# Substitutions in a minibinder against a Bacteroidota L,D-transpeptidase domain protein

The target was a murein L,D-transpeptidase catalytic domain-containing protein from Bacteroidota.

Target sequence: MIASGAYNSKIAFFIDMRIKSGKNRFFVYDLENSTILDEGLVANGSGSETGIKGELKFSNEPNSKCTSLGRYAIGKSYRGIFGKAYVLKGLDQTNNNAIKRMIVLHSYSAVPENEQDYYIALSHGCPMVSEVFFKRLEKIIDNSKSNIILNIYY

Starting binder sequence: GVQDFKDVLENIFEEYGGNEASYKVAKELESAKDYDDLLEILRRNVRNVVPENAQFLFANLEQVILLGYEEGNDELWDKASEIFAELERRT

Predicted structure:
Amino acid sequence: MIASGAYNSKIAFFIDMRIKSGKNRFFVYDLENSTILDEGLVANGSGSETGIKGELKFSNEPNSKCTSLGRYAIGKSYRGIFGKAYVLKGLDQTNNNAIKRMIVLHSYSAVPENEQDYYIALSHGCPMVSEVFFKRLEKIIDNSKSNIILNIYY
Amino acid sequence: GVQDFKDVLENIFEEYGGNEASYKVAKELESAKDYDDLLEILRRNVRNVVPENAQFLFANLEQVILLGYEEGNDELWDKASEIFAELERRT
Repeated sequence: MIASGAYNSKIAFFIDMRIKSGKNRFFVYDLENSTILDEGLVANGSGSETGIKGELKFSNEPNSKCTSLGRYAIGKSYRGIFGKAYVLKGLDQTNNNAIKRMIVLHSYSAVPENEQDYYIALSHGCPMVSEVFFKRLEKIIDNSKSNIILNIYY
Repeated sequence: GVQDFKDVLENIFEEYGGNEASYKVAKELESAKDYDDLLEILRRNVRNVVPENAQFLFANLEQVILLGYEEGNDELWDKASEIFAELERRT
């Protein structure tokens, strides 16, 4: 994947869904130095909530409102309903409906910047971050000559 | 899909009492087959979309933008994005 030269080999993004939504779980990772460069909060889809503490479910199905696990190529930016957004192209069988489902990387004002002891706002499946954190992500994505991989795992 | 977008456009351009321009748009929509047709009709008539109705178009336009990206269709991407921006400025 990275070895093909199609994707950024120096920086990748990771979302660890085992971490509570109120804690930093979106990581900007330096692949060359094996270090975390930045981190922030990210919402999961409302369909992913099972009602059981510490447990999430995931789905690639249209209208599930679930987060979909897997690797995404972060594509072009555009202006959508929530403002600036980045296309997410699912690269795995578990997330290959992302574009059809309108799953994109965007910000939302209700996502807090700082960690808290309780869960944060829910999306309909999009990885949704704070406005301030999104601005830092924009700089990294827009300065990359190749697509950055976002890996959402559990 | 295409039919959902067509339905939204038909509702938006429907006028009680029979405006001639609205009638022409309705006839064009009847024969529209794909997103390219629908976007062109909307582009030509975007100034006639009142702010209250623009809100019903954004989801469909965003869907077309994303489809344009997936298919490598820059024309769909560009047209839908331009219409989205025009409507957004007015709301």

All structures and binding effects described here were predicted by computation, and none was measured.

## E62->D

Binder E62, on helix 4, hydrogen-bonded to target Y78 and the I81 backbone, and lay against Y78, G80 and M102. With aspartate, the modelled interface improved, and this variant became the working design. D62 kept both hydrogen bonds and exchanged contact with target G80 for I81, although binder W77 lost target S77 and binder F84 lost target R79. The shorter side chain may have held the same acidic group in a better fit.

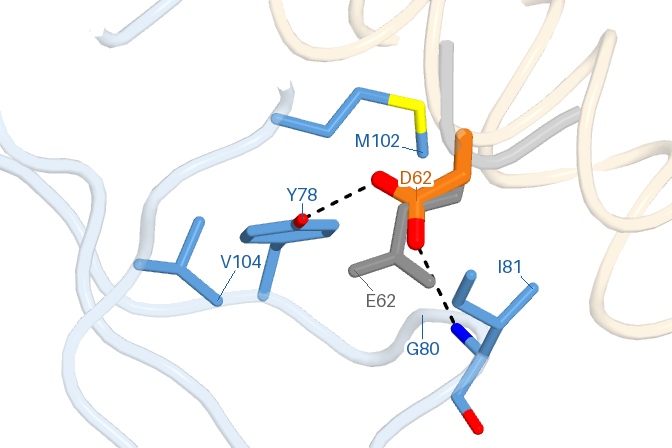
E62->D, with the old side chain in gray, the new one in orange and target Y78, G80, I81, M102 and V104 in blue. Dashes in these pictures mark polar contacts in a single prediction; the description keeps to bonds found in a majority of the models.

## A85->E

Binder A85, on helix 5, had no consistent contact with the target. Glutamate left the modelled interface essentially unchanged and was not kept. E85 only grazed target R79, probably too loosely to benefit from its opposite charge.

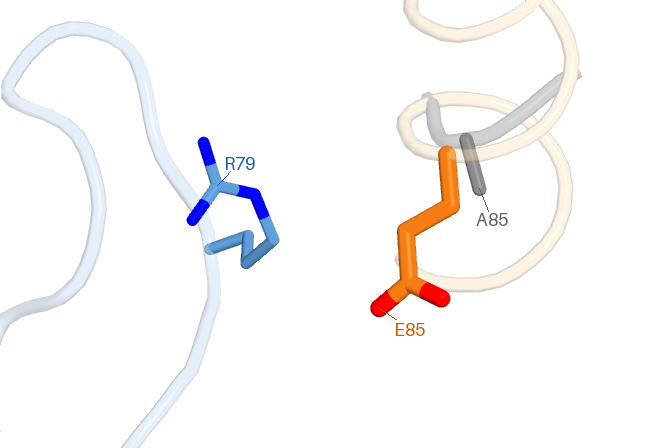
A85->E beside target R79.

## E70->I

Isoleucine replaced binder E70, which rested against target I99 from helix 4. The modelled interface deteriorated sharply. No reliable pose emerged, so new contacts could not be assigned. Despite its hydrophobic neighbour, this position may have needed a polar or charged side chain.

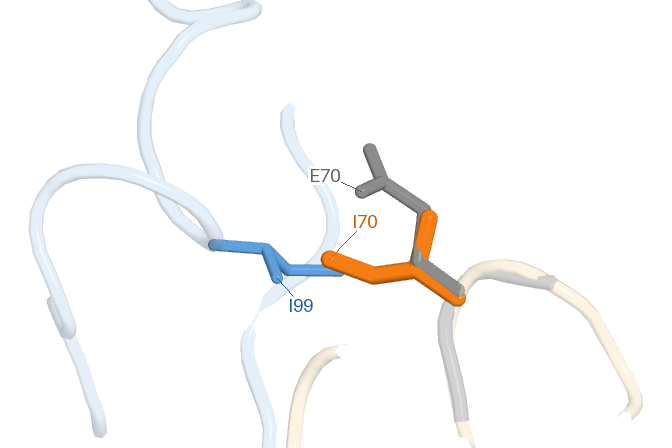
E70->I laid onto the earlier design's pose, with target I99.

## D36->E

Binder D36, on helix 3, lacked a stable target partner. Lengthening it to glutamate made no appreciable difference to the modelled interface, and aspartate was retained. E36 also found no partner, consistent with a conservative change away from the binding surface.

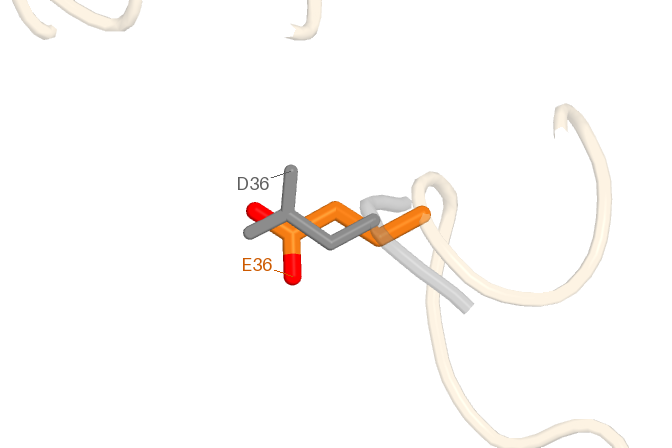
D36->E, with no target residue close enough to show.

## E70->P

Binder E70, the neighbour of target I99, was changed to proline. A large deterioration of the modelled interface followed, and the binder could not be placed with confidence. Proline removed the charge, as isoleucine had, and its lack of a backbone amide hydrogen may also have disturbed helix 4.

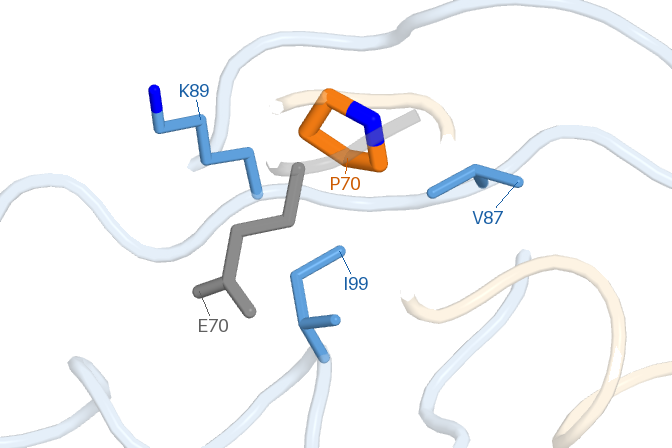
E70->P with target V87, K89 and I99.

## D62->L

Leucine replaced binder D62, which hydrogen-bonded to target Y78 and the I81 backbone and touched M102. The modelled interface deteriorated severely, leaving the pose uncertain. Leucine branches like aspartate, but its side chain cannot accept hydrogen bonds, which suggested that hydrophobic bulk alone did not suit this site.

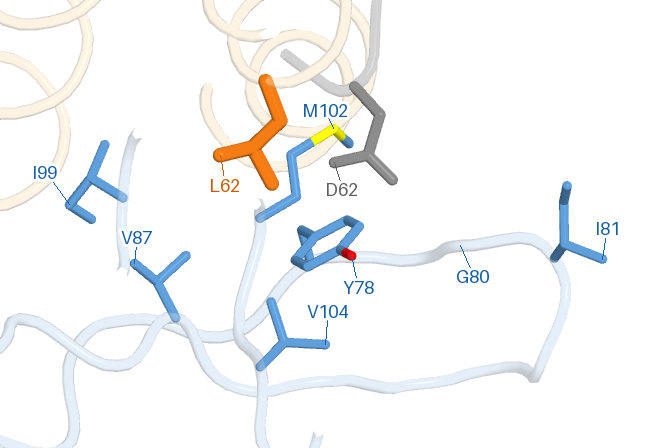
D62->L among target residues including Y78, G80, I81 and M102.

## E70->F

This variant put an aromatic ring in place of binder E70, next to target I99. The modelled interface deteriorated greatly, with no dependable binding geometry. Three differently shaped nonpolar residues had now fared alike, pointing to the loss of glutamate's charge or polarity as a shared cause, although the I99 contact did not explain such a need.

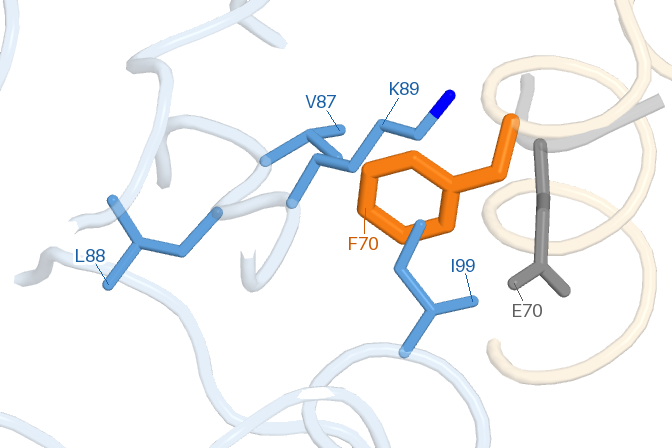
E70->F laid onto the earlier design's pose, with target V87, L88, K89 and I99.

## I41->K

Binder I41, on helix 3, made no sustained contact with the target. With lysine, the modelled interface improved greatly, and the substitution joined E62->D in the working design. K41 had no steady target partner either, but contacts appeared along helix 1: binder V8 met target K100, while binder E14 and E15 hydrogen-bonded to target N63 and H124, respectively. The effect was presumably indirect, perhaps an adjustment of the helices that brought helix 1 closer to the target.

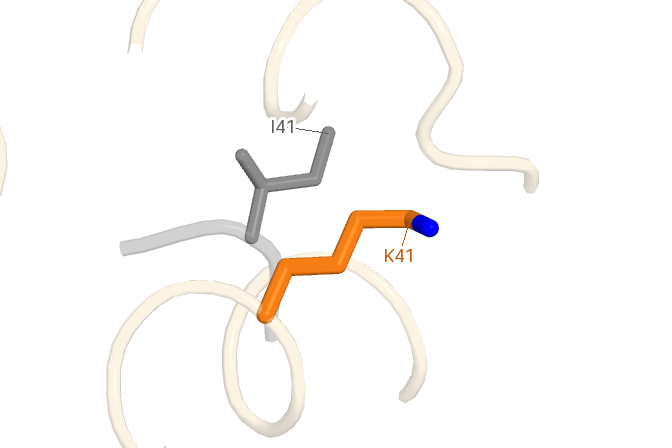
I41->K, with the old binder laid onto the new pose and no target residue near enough to draw.

## D62->N

Binder D62, the hydrogen-bond partner of target Y78 and the I81 backbone, was replaced by its neutral amide counterpart. The modelled interface deteriorated markedly. N62 preserved the local contacts, yet binder V8, E14 and E15 lost theirs with target K100, N63 and H124. Together with the glutamate and leucine results, this suggested a preference for a short, negatively charged side chain. The local contacts did not explain the distant losses.

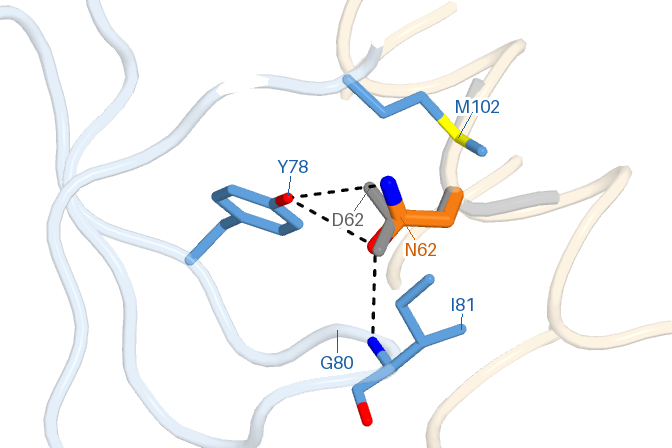
D62->N with target Y78, G80, I81 and M102.

## N11->D

On helix 1, binder N11 lay against target N63 and hydrogen-bonded to it. The modelled interface held steady with aspartate, which was not adopted. D11 made the same contacts, so this loop asparagine appeared to accept either an amide or a carboxylate partner.

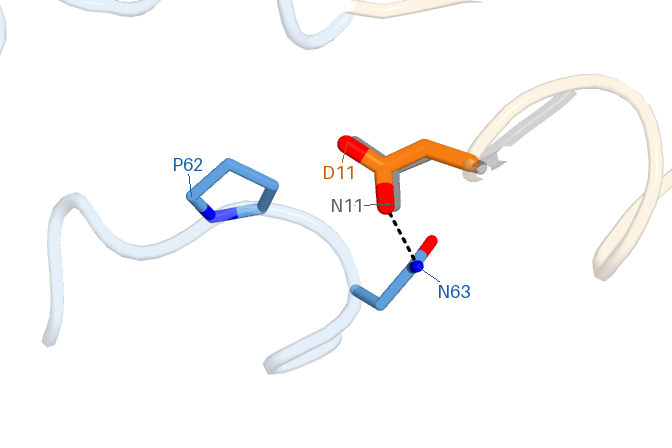
N11->D beside target P62 and N63.

## E15->R

Arginine reversed the charge of binder E15, which hydrogen-bonded to target H124 from helix 1. The modelled interface neither improved nor deteriorated appreciably, and E15 stayed. R15 leaned against H124 without the hydrogen bond, suggesting that the bond contributed little or that packing compensated for it.

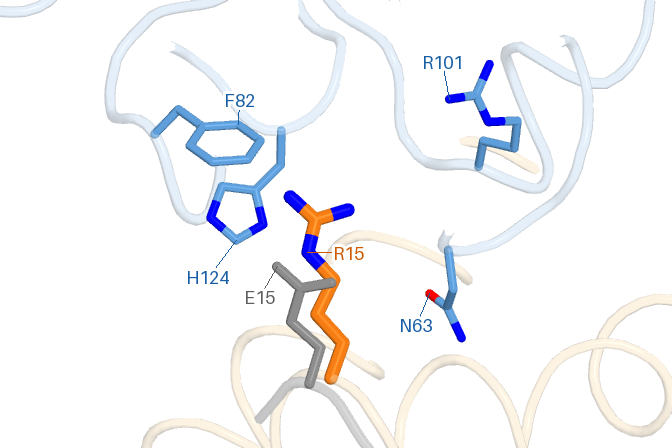
E15->R with target N63, F82, R101 and H124.

## E15->K

Binder E15, with its hydrogen bond to target H124, was next changed to lysine. Little changed in the modelled interface overall, and the working design stood. Like arginine, K15 rested against H124, so long side chains of either charge seemed acceptable here.

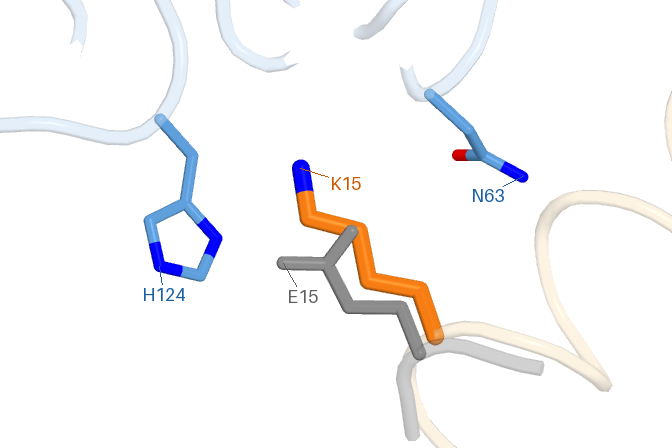
E15->K with target N63 and H124.

## F58->I

Binder F58, on helix 4, only brushed target I81. On substitution with isoleucine, the modelled interface deteriorated steeply, and no trustworthy pose remained. So slight a contact did not account for the result. The ring may instead have supported the binder's own helix packing.

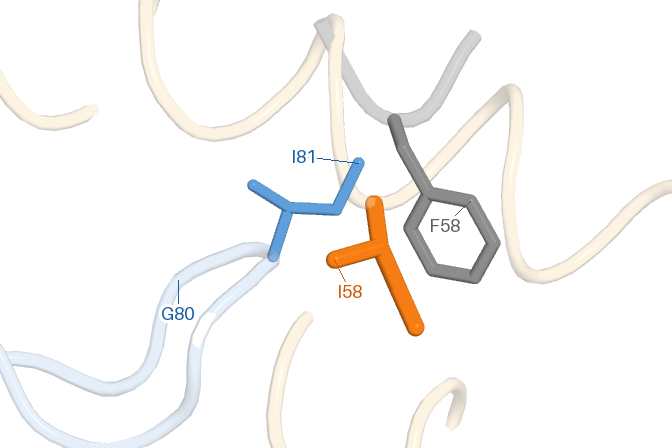
F58->I beside target G80 and I81.

## F58->A

Alanine removed the ring of binder F58, which lay just within reach of target I81. The modelled interface deteriorated substantially. A58 still grazed I81 and binder Y69 gained contact with target I99, but binder V8, E15 and Y16 lost their contacts with target K100, H124 and I81. These losses suggested that F58 helped position helix 1 in a way that neither smaller aliphatic residue could reproduce.

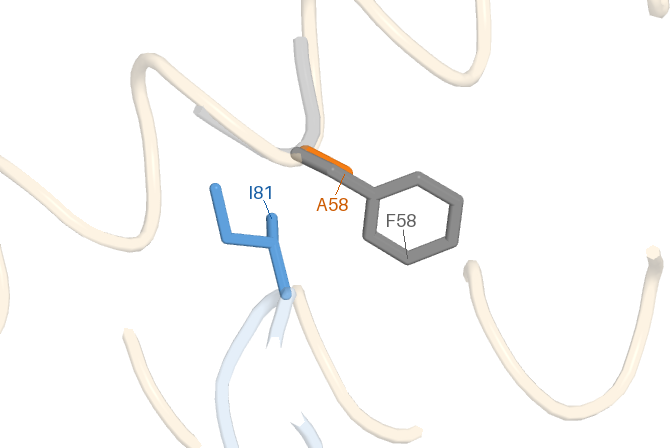
F58->A beside target I81.

## Y16->F

This substitution removed the hydroxyl of binder Y16, a helix 1 residue lying against target I81. The modelled interface was about as favorable as before, and tyrosine was kept. F16 touched both I81 and target M102, implying that the ring sufficed for this hydrophobic patch.

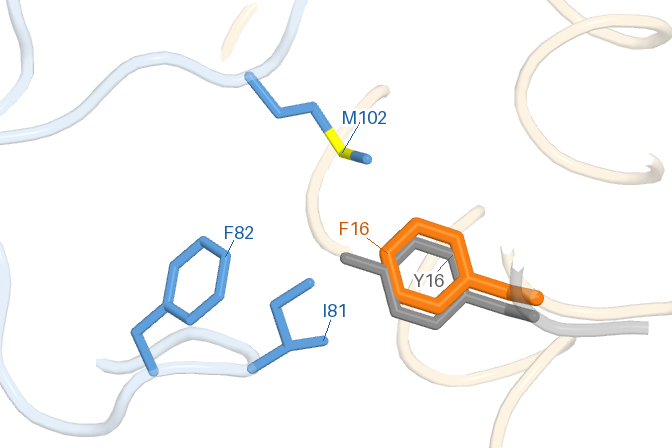
Y16->F with target I81, F82 and M102.

## S81->E

Binder S81, on helix 5, had no persistent target contact. Introducing glutamate had no clear effect on the modelled interface and was not carried forward. E81 reached only the fringes of target Y78 and R79. As at binder position 85, an acid merely near the arginine seemed to add little.

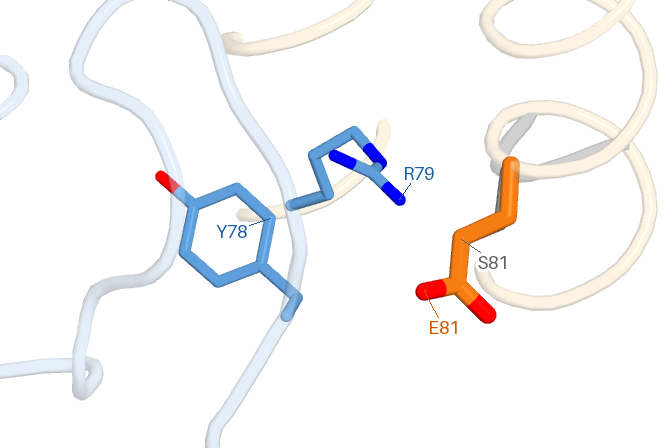
S81->E beside target Y78 and R79.

## F84->D

Aspartate replaced binder F84, whose ring extended from helix 5 across target R79, G80 and I81. The modelled interface deteriorated heavily. D84 made only marginal contact with R79. Although binder L66 gained target I99, binder E88 lost its packing against R79, and binder D62 lost its hydrogen bond to target Y78 and its contact with M102. The broad ring probably steadied this region in a way that a small acid could not, even beside an arginine.

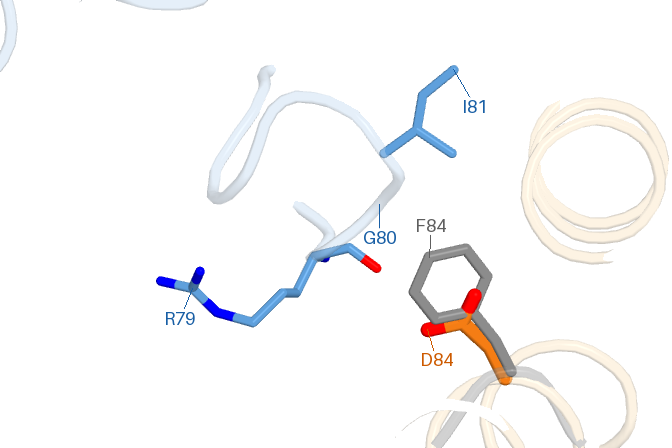
F84->D with target R79, G80 and I81.

## E62->D/I41->K

The best design overall carried E62->D/I41->K. Its modelled interface was greatly improved over the starting one and was predicted with confidence.

Final binder sequence: GVQDFKDVLENIFEEYGGNEASYKVAKELESAKDYDDLLEKLRRNVRNVVPENAQFLFANLDQVILLGYEEGNDELWDKASEIFAELERRT

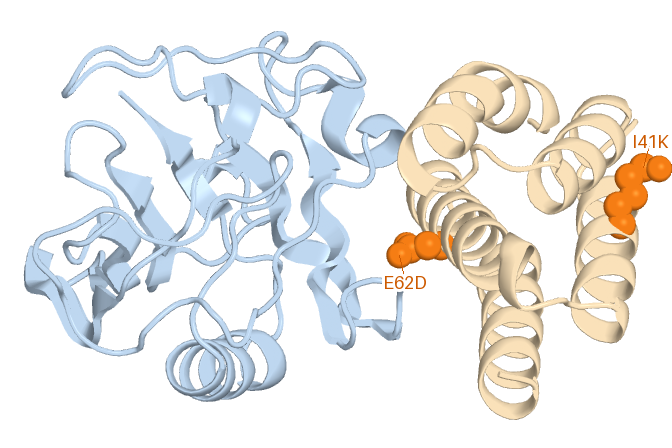
The whole final complex, with the target in pale blue, the binder in pale orange and the E62->D/I41->K side chains as orange spheres.

The predictions favored an interface centred on binder helices 4 and 5. A short acid was preferred at binder position 62, hydrogen-bonding to target Y78 and the I81 backbone. Nearby, hydrophobic and aromatic binder residues I65, L66, Y69 and W77 covered a surface including target Y78, V87, M102 and V104. Binder Q63 hydrogen-bonded to the target I99 backbone, and binder E88 formed a salt bridge with target R79. These six positions were never varied, so their roles rested on contacts alone.

Elsewhere in the binder, the predictions favored glutamate at 70, phenylalanine at 58 and 84, and lysine at 41, which accompanied additional helix 1 contacts with target N63, K100 and H124. That helix tolerated an amide or acid at 11, either charge at 15, and tyrosine or phenylalanine at 16. Extra acids at binder positions 81 and 85 brought no predicted gain. The models argued against neutralizing position 62, making position 70 nonpolar, or removing the ring at 58 or 84.